User: This site on a bacterial toxin looks chemically awkward. Greasy strand residues lie beside arginine and aspartate, and next to them runs a helix carrying lysine, tyrosine and asparagine. A binder has to bury the oil without stranding the charges. These are the sequences I'm looking at.
Target, a BrnT family toxin from Caulobacter: MQFDVQFDPAKNQANIAKHGVSLERAPEMDIRAVLVDERHDYGEVRYRALGFIDGVAHCLVFTDRQGELRAISLRRAHQKEMKRYVSQANG
Starting binder, an antibody Fv with heavy-chain and light-chain variable domains: VH: DVQLVESGGGLVQPGGSRKLSCAASGFTFSLSNMHWVRQAPEMGLEWVAYINAFGVIIYYGDTVKGRFTISRDNPKNTLFLQMTSLRSEDTAMYYCARESLPPGGYLTYMAYWGQGTSVTVSS VL: NIMLTQSPSSLAVSAGERVTMSCKSTQSLYNEDFDIVWLAWYQQKPGQSPKLLIYWAKYRHSGVPDRFTGSGSGTDFTLTINSVQPEDLAVYYCHQYYYGDTFGGGTKLEIK

Predicted starting complex, target first:
């Protein structure tokens, strides 16, 4: 697929162990909200996306390098997290 | 500023094929879910197709399923609609539309629309 | 599929009057995870592409005059124009994004 999201296999193993979700599933995410993650100087721009995989809320952290997407972490999201994003965008 | 420019329309015979393009600029295309929407002359809006930012989740309207294919080229900031087996009822203005995905923002429905490209299916 | 029914199909009013139009969905458009409603309103002036007016049922898009107000929840939604202006001549569409994508049939607003 031309839009395959890249990732480090070692990071994927860690993500599966920690969160029970493979980074391979990142392209299945229907992104509904995006925040730029500026909490630290990562040396590159990072995004925190909230959305759904198979109707289940998820949080994806990734980078975008001129259209080349690299997944960093993927986990289920809590309802508080989803609602906080909406409150911050409107408030 | 956000810009969406459709191209590739024109006159085509029934049963023919046509590939529409939508050139995107002024936003991060690779983070944006995209749509095609059409409007037949003197008619309302009809949703045609959806593709998520990663090009993996794709949906079609019932009237075009099996005949149209939505795709995207994220490195080139371009959205496509490949139309085949065209019928007279496919005659319409075709718009590409972007969901709003600004950094630090929230999704709205189709916030930005192109000006459209006209497809006429006639013998 | 979720169907949207708009009413009336058309109406004509004098400038300065208040206008209300309806959009009804065959199922709820409320999303519990975001605590929002996936319903938008679009304005299409003659010869132009559609423009977003209202998102999440009640929030005005940037640049939309405050005379436009969206309301409703669940399945019943209303767009109100508190003091219609001549430039509001348009067709107004509701659109749902909860499951698939569906437009209502539109409400045509004319100024007498």
């Amino acid at each position: 697929m031309q839009f395959d999201v890249q990732f480090d296999p070692a990071k994927n193993q860690a993500n599966i162990a920690k969160h029970g979700v493979s980074l391979e599933r990142a392209p299945e995410m229907d992104i509904r909200a995006v925040l730029v993650d500026e909490r630290h100087d990562y040396g590159e721009v990072r995004y925190r996306a909230l959305g759904f995989i198979d109707g289940v809320a998820h949080c994806l952290v990734f980078t975008d390098r001129q259209g080349e997407l690299r997944a960093i972490s993927l986990r289920r999201a809590h309802q508080k997290e989803m609602k906080r994003y909406v409150s911050q965008a409107n408030g | 500023d956000v810009q969406l420019v459709e191209s590739g329309g024109g006159l085509v015979q029934p049963g023919g094929s046509r590939k529409l393009s939508c050139a995107a600029s002024g936003f991060t295309f690779s983070l944006s879910n995209m749509h095609w929407v059409r409007q037949a002359p003197e008619m309302g809006l009809e949703w045609v197709a959806y593709i998520n930012a990663f090009g993996v989740i794709i949906y079609y309207g019932d009237t075009v399923k099996g005949r149209f294919t939505i795709s995207r080229d994220n490195p080139k900031n371009t959205l496509f609609l490949q139309m085949t087996s065209l019928r007279s009822e496919d005659t319409a203005m075709y718009y590409c539309a972007r969901e709003s995905l600004p950094p630090g923002g929230y999704l709205t429905y189709m916030a930005y629309w192109g000006q459209g490209t006209s497809v006429t299916v006639s013998s | 599929n979720i169907m949207l029914t708009q009413s009336p199909s058309s109406l004509a009013v004098s400038a300065g009057e208040r206008v209300t139009m309806s959009c009804k969905s065959t199922q709820s458009l409320y999303n519990e995870d975001f605590d929002i409603v996936w319903l938008a309103w679009y304005q299409q002036k003659p010869g132009q592409s559609p423009k977003l007016l209202i998102y999440w049922a009640k929030y005005r898009h940037s640049g939309v005059p405050d005379r436009f107000t969206g309301s409703g929840s669940g399945t019943d939604f209303t767009l109100t124009i508190n003091s219609v202006q001549p430039e509001d001549l348009a067709v107004y569409y509701c659109h749902q994004y909860y499951y698939g994508d569906t437009f209502g049939g539109g409400t045509k607003l004319e100024i007498k």
How does the starting binder approach the problem?

Reply: One caution first: structures and binding effects alike are computed here, and none has been measured. Residues are numbered sequentially along each chain.

In the starting model, heavy-chain Leu31 and Phe54 cover greasy target residues, including Phe62 and Ile31. Heavy-chain Asn33 and Asn52 hydrogen-bond to the target's backbone. Light-chain Phe34 sits among the target's Arg32, Phe52, Met82 and Val86, while light-chain Asp35 lies against Lys83. We can take one swap per round, each judged against the parent sequence, meaning the best design so far.

User: Start with heavy-chain I57P, in CDR-H2. Does it leave the predicted affinity intact?

Reply: Yes, predicted affinity is essentially intact, and the parent sequence stays as it is. Ile57 rests on the target's Glu28, and Pro57 has no lasting contact. Hydrogen bonds from heavy-chain Asn33 and Tyr50 also disappear, but heavy-chain Phe54 gains Phe62 and light-chain Phe34 gains Tyr85. Perhaps the new greasy contacts offset the losses.

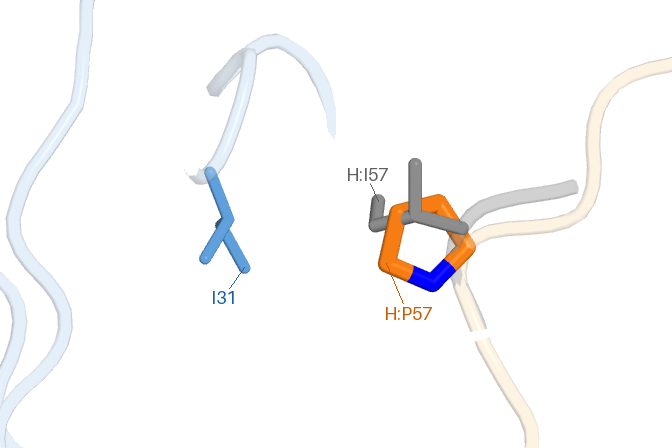
Heavy-chain I57P near the target's Ile31, with the old binder laid onto the new pose; old side chain gray, new one orange, target residues blue. The close-ups each come from a single predicted structure, whose polar contacts are dashed; the description keeps to bonds found in a majority of the models.

User: Next is heavy-chain S30T, in CDR-H1. Which way do you predict it shifts affinity?

Reply: Neither way; affinity is likely unchanged, so the parent sequence stands. Ser30 only grazes the target's Leu69, and the model can't place Thr30 with confidence. The swap adds a single methyl group at a lightly engaged spot, so a small effect seems reasonable.

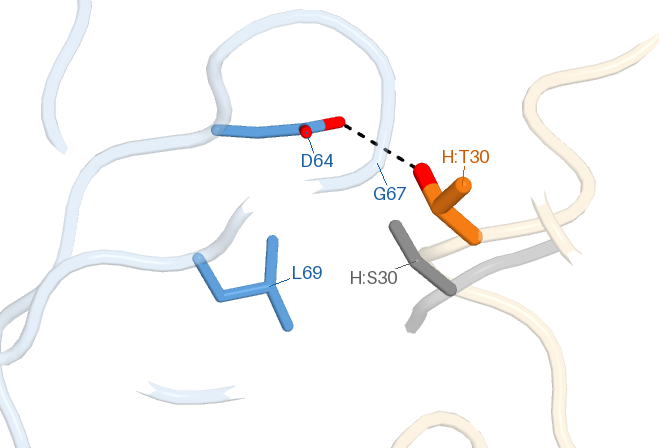
Heavy-chain S30T, with the target's Asp64, Gly67 and Leu69.

User: Now heavy-chain Y106Q, in CDR-H3. Is this variant a predicted improvement in binding?

Reply: No; predicted binding is neither better nor worse, and Tyr106 remains in the parent sequence. Its ring lies against the target's Tyr85. Gln106 gives up that contact, but its backbone hydrogen-bonds to the same tyrosine. That bond may make up for the lost ring.

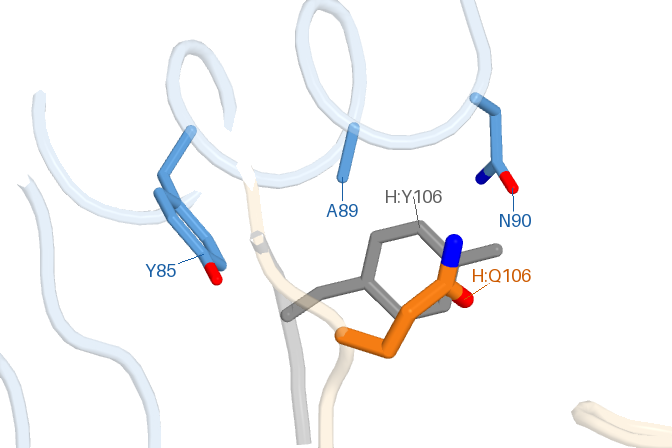
Heavy-chain Y106Q, with the target's Tyr85, Ala89 and Asn90.

User: What if the ring stays and only the hydroxyl goes? Which direction does predicted affinity move with heavy-chain Y106F?

Reply: Nowhere; it stays put, and so does the parent sequence. Phe106 trades Tyr85 for Ala33, Val86 and Ala89, and heavy-chain Leu107 picks up Ile31. These extra greasy contacts bring no predicted gain, and the contacts alone don't say why.

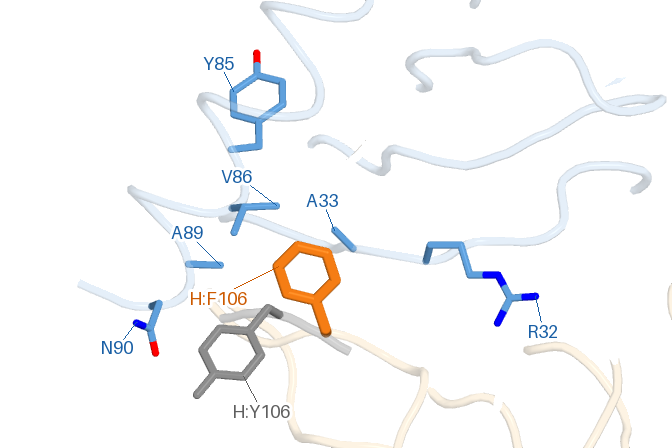
Heavy-chain Y106F, with the target's Arg32, Ala33, Tyr85, Val86, Ala89 and Asn90.

User: On the light chain, try Y97S, in CDR-L3. Does predicted affinity survive it?

Reply: Yes, it is predicted to hold, with no change to the parent sequence. Tyr97 lays its ring on the target's Arg32; Ser97 reaches the same arginine with a backbone hydrogen bond. A backbone bond doesn't depend on a large side chain, which may be why the loss of the ring is tolerated.

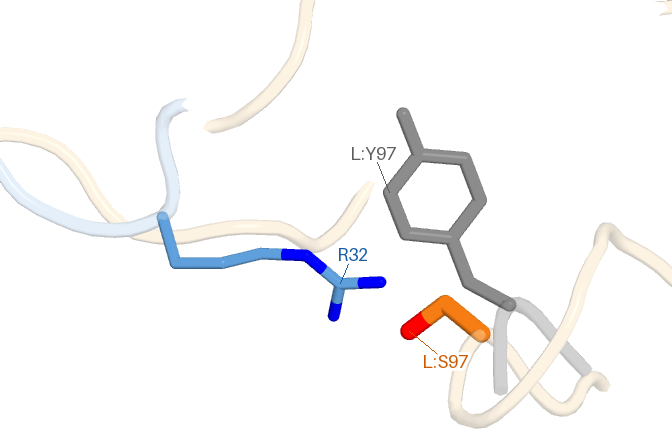
Light-chain Y97S, with the target's Arg32.

User: Back to CDR-H2, with heavy-chain A53I. Which way should affinity shift?

Reply: Upward; affinity is predicted to rise, and A53I joins the parent sequence. Ala53 hardly meets the target's Ile31, whereas Ile53 settles against Ile31, Phe62 and Leu69. Heavy-chain Phe54 also gains Leu60, and the backbones of light-chain Tyr97 and Tyr98 hydrogen-bond to Arg32. Heavy-chain Tyr50 loses its hydrogen bond to Asp30. The likely benefit is a larger greasy side chain on a greasy patch.

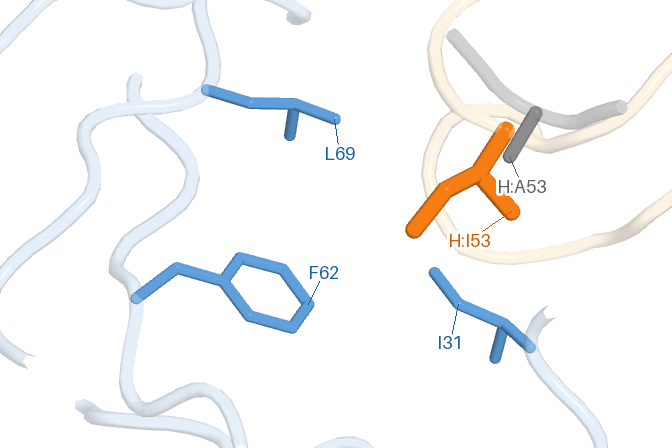
Heavy-chain A53I, with the target's Ile31, Phe62 and Leu69.

User: Its neighbor is next: heavy-chain F54V. Is that a predicted improvement?

Reply: No, a predicted regression, so Phe54 stays. In the parent sequence, Phe54 touches the target's Val5, Ala26, Pro27, Ile31, Leu60 and Leu69. Val54 keeps only Val5 and Leu69. Valine is just as greasy but smaller, and probably can't cover the same area.

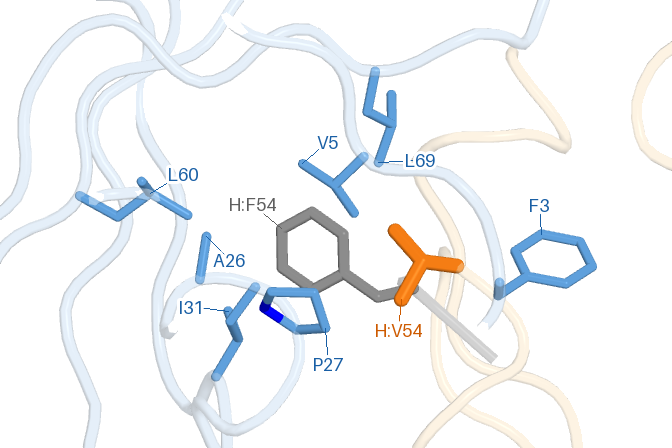
Heavy-chain F54V, with the target's Phe3, Val5, Ala26, Pro27, Ile31, Leu60 and Leu69.

User: Consider light-chain Y55M, a framework position. Where does predicted affinity go?

Reply: Nowhere; it is predicted to stay level, and the parent sequence is kept. Tyr55 hydrogen-bonds to the target's Asn90, and Met55 makes no steady contact. Elsewhere, heavy-chain Leu107 forms a backbone-to-backbone hydrogen bond with Arg32. That gain may balance the lost one.

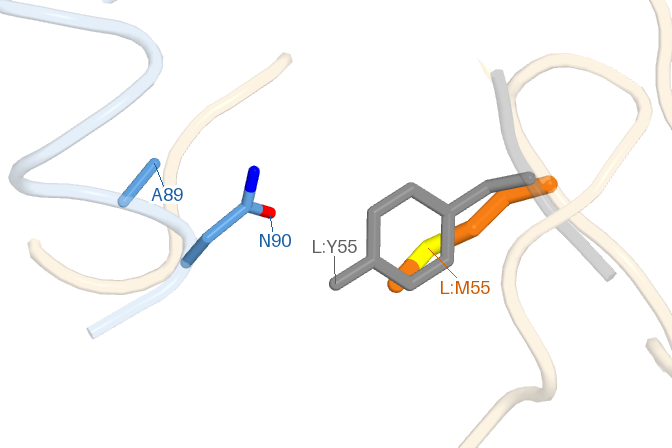
Light-chain Y55M, with the target's Ala89 and Asn90.

User: Light-chain D35W, in CDR-L1, puts a big ring where there was a charge. Does that leave predicted affinity intact?

Reply: No, predicted affinity drops, and Asp35 is retained. Asp35 lies against the target's Lys83. Trp35 touches both Lys83 and Gln79, and heavy-chain Asn52 gains a hydrogen bond to the backbone of Pro27, yet light-chain Asp33 loses Met82. Removing a negative charge beside a lysine may cost more than the added contact returns.

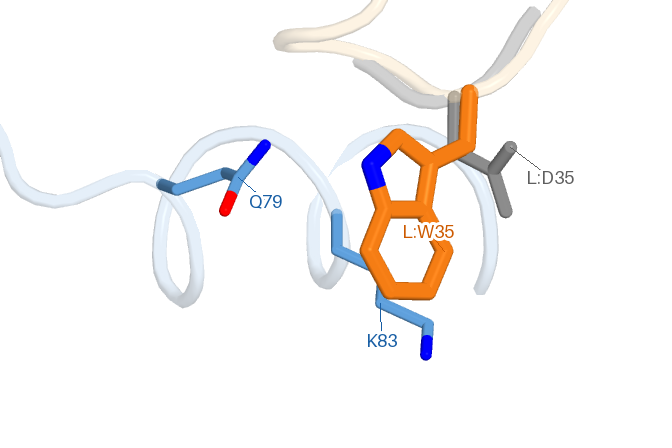
Light-chain D35W, with the target's Gln79 and Lys83.

User: Return to CDR-H3 with heavy-chain Y106R. Up or down, by prediction?

Reply: Neither; affinity is likely unchanged, and the parent sequence carries on with Tyr106. In this parent, Tyr106 lies on the target's Val34, pairs with it backbone to backbone, and makes a backbone hydrogen bond to Tyr85. Arg106 keeps only the bond to Tyr85. Like glutamine and phenylalanine before it, arginine is tolerated, so this position seems undemanding about its side chain.

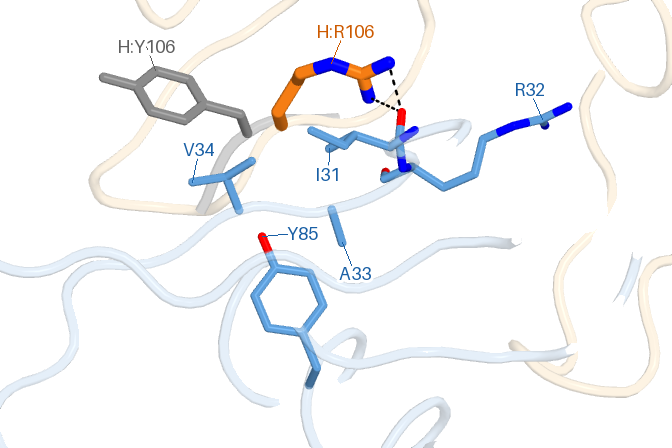
Heavy-chain Y106R, with the target's Ile31, Arg32, Ala33, Val34 and Tyr85.

User: And light-chain W56Y, in CDR-L2: better predicted binding?

Reply: Neither better nor worse, by prediction; Trp56 stays. It covers the target's Val86 and Asn90, while the smaller Tyr56 only brushes Asn90. Heavy-chain Asn52 gains a hydrogen bond to the backbone of Pro27, which may offset the thinner contact.

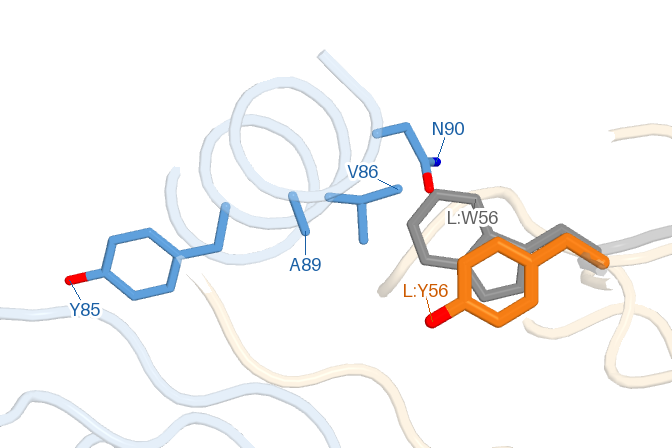
Light-chain W56Y, with the target's Tyr85, Val86, Ala89 and Asn90.

User: Heavy-chain V56Y, in CDR-H2, goes the other way, from small to large. Which direction does predicted affinity take?

Reply: It doesn't move, and the parent sequence keeps Val56. Valine touches the target's Pro27; Tyr56 touches Pro27 and Glu28. Heavy-chain Asn52 again gains its bond to the backbone of Pro27. The added contact earns nothing in the prediction, perhaps because much of it is with a charged residue.

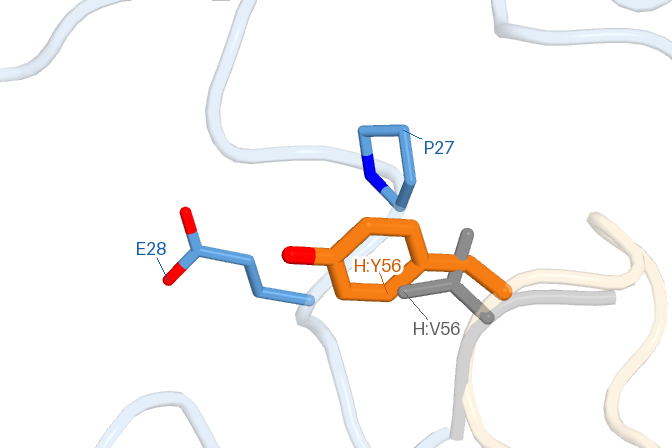
Heavy-chain V56Y, with the target's Pro27 and Glu28.

User: Heavy-chain G105I gives a CDR-H3 glycine a greasy side chain. Does predicted affinity stay intact?

Reply: Yes, intact but no higher, so Gly105 remains. The glycine skims the target's Val34, Leu35 and Tyr85. Ile105 makes firmer contact with Leu35, Tyr85, Gln88 and Ala89. The contacts suggest a gain that the prediction doesn't show; stiffening a flexible glycine may carry a cost.

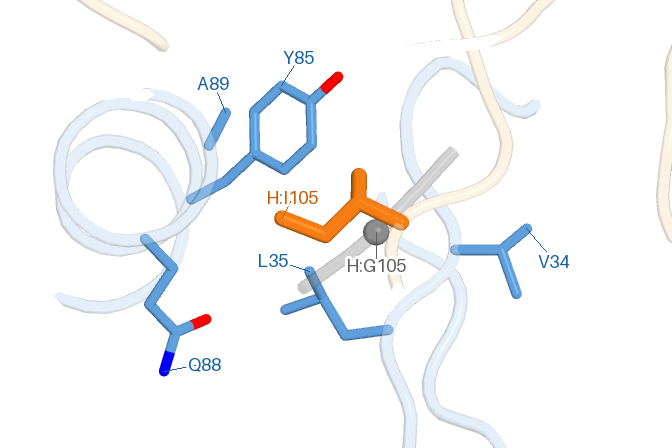
Heavy-chain G105I, with the target's Val34, Leu35, Tyr85, Gln88 and Ala89.

User: The target's Asp64 is close to CDR-H1. How do you predict heavy-chain L31R shifts affinity?

Reply: Downward; affinity likely drops, and Leu31 stays. Leu31 covers the target's Tyr47 and Phe62. Arg31 forms a salt bridge with Asp64 and a hydrogen bond to Tyr47, but loses Phe62. The new polar bonds probably don't repay the cost of placing a charge in a greasy spot.

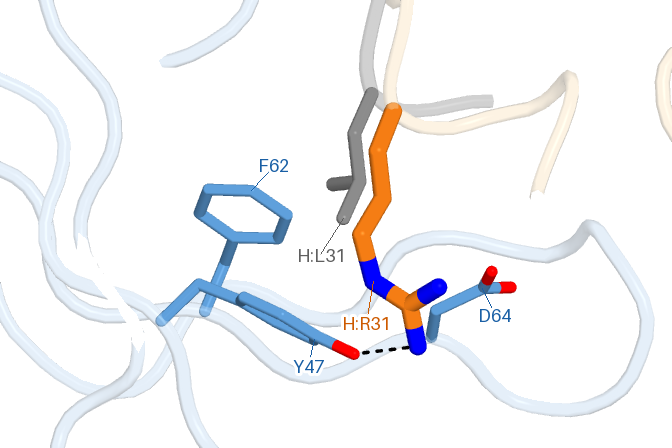
Heavy-chain L31R, with the target's Tyr47, Phe62 and Asp64.

User: At heavy-chain position 56, try a ring without the hydroxyl: V56F. Is it a predicted improvement?

Reply: No; predicted binding is level, and Val56 is kept. Phe56 adds the target's Phe3 and Glu28 to the valine's contact with Pro27, and heavy-chain Asn52 regains its bond to the backbone of Pro27. As with tyrosine, extra size here brings no predicted benefit.

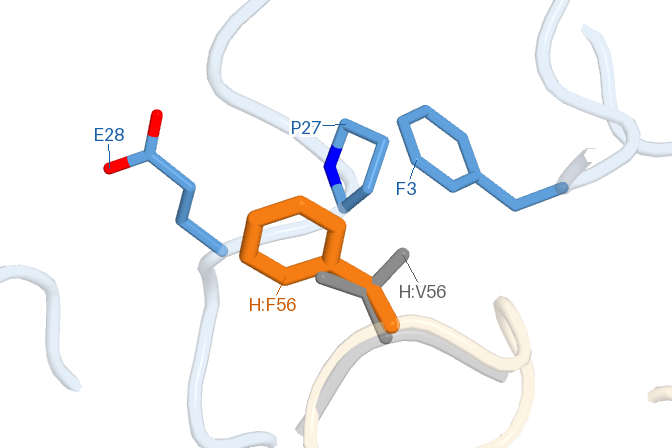
Heavy-chain V56F, with the target's Phe3, Pro27 and Glu28.

User: Heavy-chain L31I only changes where the side chain branches. Which direction does predicted affinity move?

Reply: Upward, and L31I enters the parent sequence alongside A53I. Both leucine and isoleucine cover the target's Tyr47 and Phe62; the only listed gain is heavy-chain Pro75 meeting Gly67. Isoleucine keeps the spot greasy, but the contacts don't really explain the improvement.

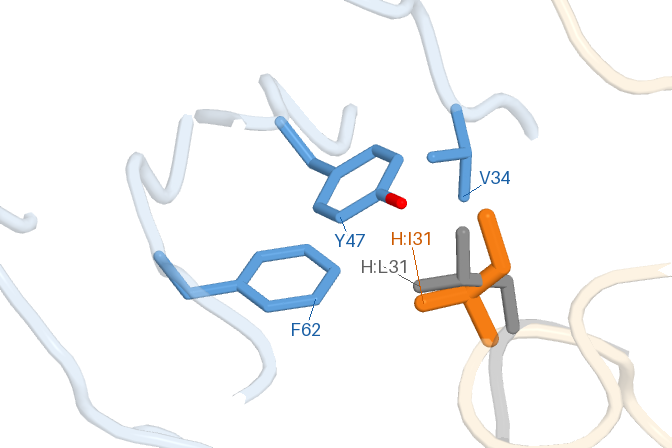
Heavy-chain L31I, with the target's Val34, Tyr47 and Phe62.

User: The reverse exchange, heavy-chain I57L, is in CDR-H2. Does it leave predicted affinity as it was?

Reply: No, predicted affinity increases, and I57L is carried forward too. Ile57 touches the target's Glu28, Met29 and Asp30, while Leu57 keeps only Asp30. Fewer contacts with a better prediction is a puzzle that this model leaves open.

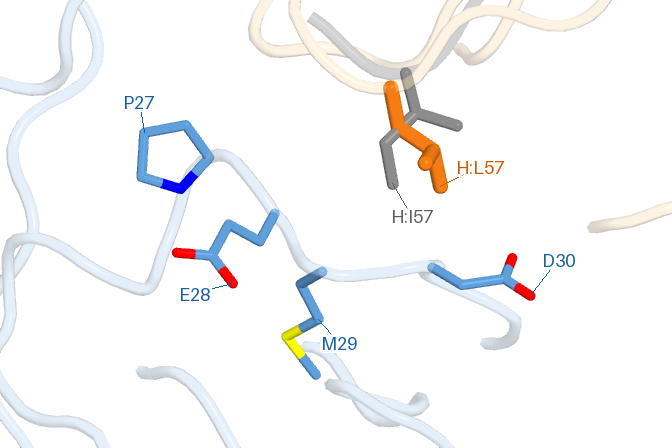
Heavy-chain I57L, with the target's Pro27, Glu28, Met29 and Asp30.

User: The parent sequence has changed, so revisit heavy-chain G105I. Which way now?

Reply: Neither way; affinity is again likely unchanged, and Gly105 stays. Here Gly105 pairs backbone to backbone with the target's Val34. Ile105 gives that up for contact with Tyr85 and Ala89, and light-chain Trp56 loses Asn90. The gains and losses may simply cancel.

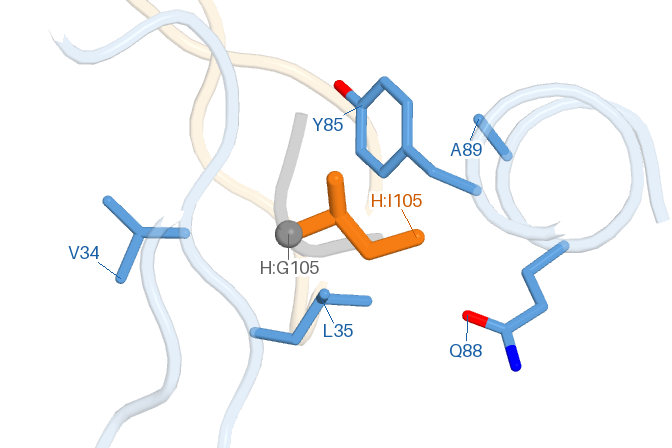
Heavy-chain G105I in the updated parent, with the target's Val34, Leu35, Tyr85, Gln88 and Ala89.

User: So which design comes out best, and what does this target want from a binder?

Reply: The best design carries heavy-chain A53I/L31I/I57L. It is predicted to be far better than the start, though its modelled interface earns only moderate confidence.
Best design: VH: DVQLVESGGGLVQPGGSRKLSCAASGFTFSISNMHWVRQAPEMGLEWVAYINIFGVLIYYGDTVKGRFTISRDNPKNTLFLQMTSLRSEDTAMYYCARESLPPGGYLTYMAYWGQGTSVTVSS VL: NIMLTQSPSSLAVSAGERVTMSCKSTQSLYNEDFDIVWLAWYQQKPGQSPKLLIYWAKYRHSGVPDRFTGSGSGTDFTLTINSVQPEDLAVYYCHQYYYGDTFGGGTKLEIK

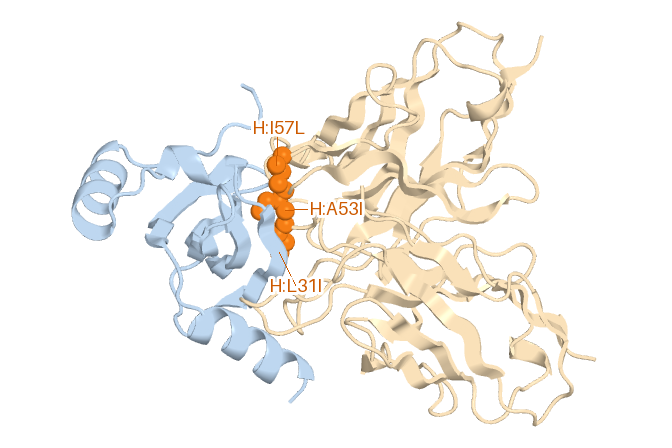
The whole final complex, target pale blue and binder pale orange, with the changed side chains as orange spheres.

The predictions favor a greasy heavy-chain center. Position 53 wants bulk, with isoleucine over alanine, against the target's Ile31, Phe62 and Leu69. Position 54 wants phenylalanine's breadth; valine falls short. Position 31 wants a greasy side chain, isoleucine ahead of leucine, and arginine is best avoided despite nearby Asp64. At position 57 leucine beats isoleucine, for reasons the contacts don't show, while proline merely matched isoleucine in the original background.

On the light chain, keep Asp35 beside Lys83 rather than trade its charge for tryptophan's bulk. Phe34 touches many target residues, and heavy-chain Asn33 and Asn52 bond to the target's backbone; they look worth keeping, but no swap tests them.

Elsewhere there is latitude: heavy-chain positions 30, 56, 105 and 106 and light-chain positions 55, 56 and 97 all accept the swaps tried with little predicted change. The broader lesson is that extra contact helps in the prediction when it covers the greasy patch, and often adds nothing at the edges.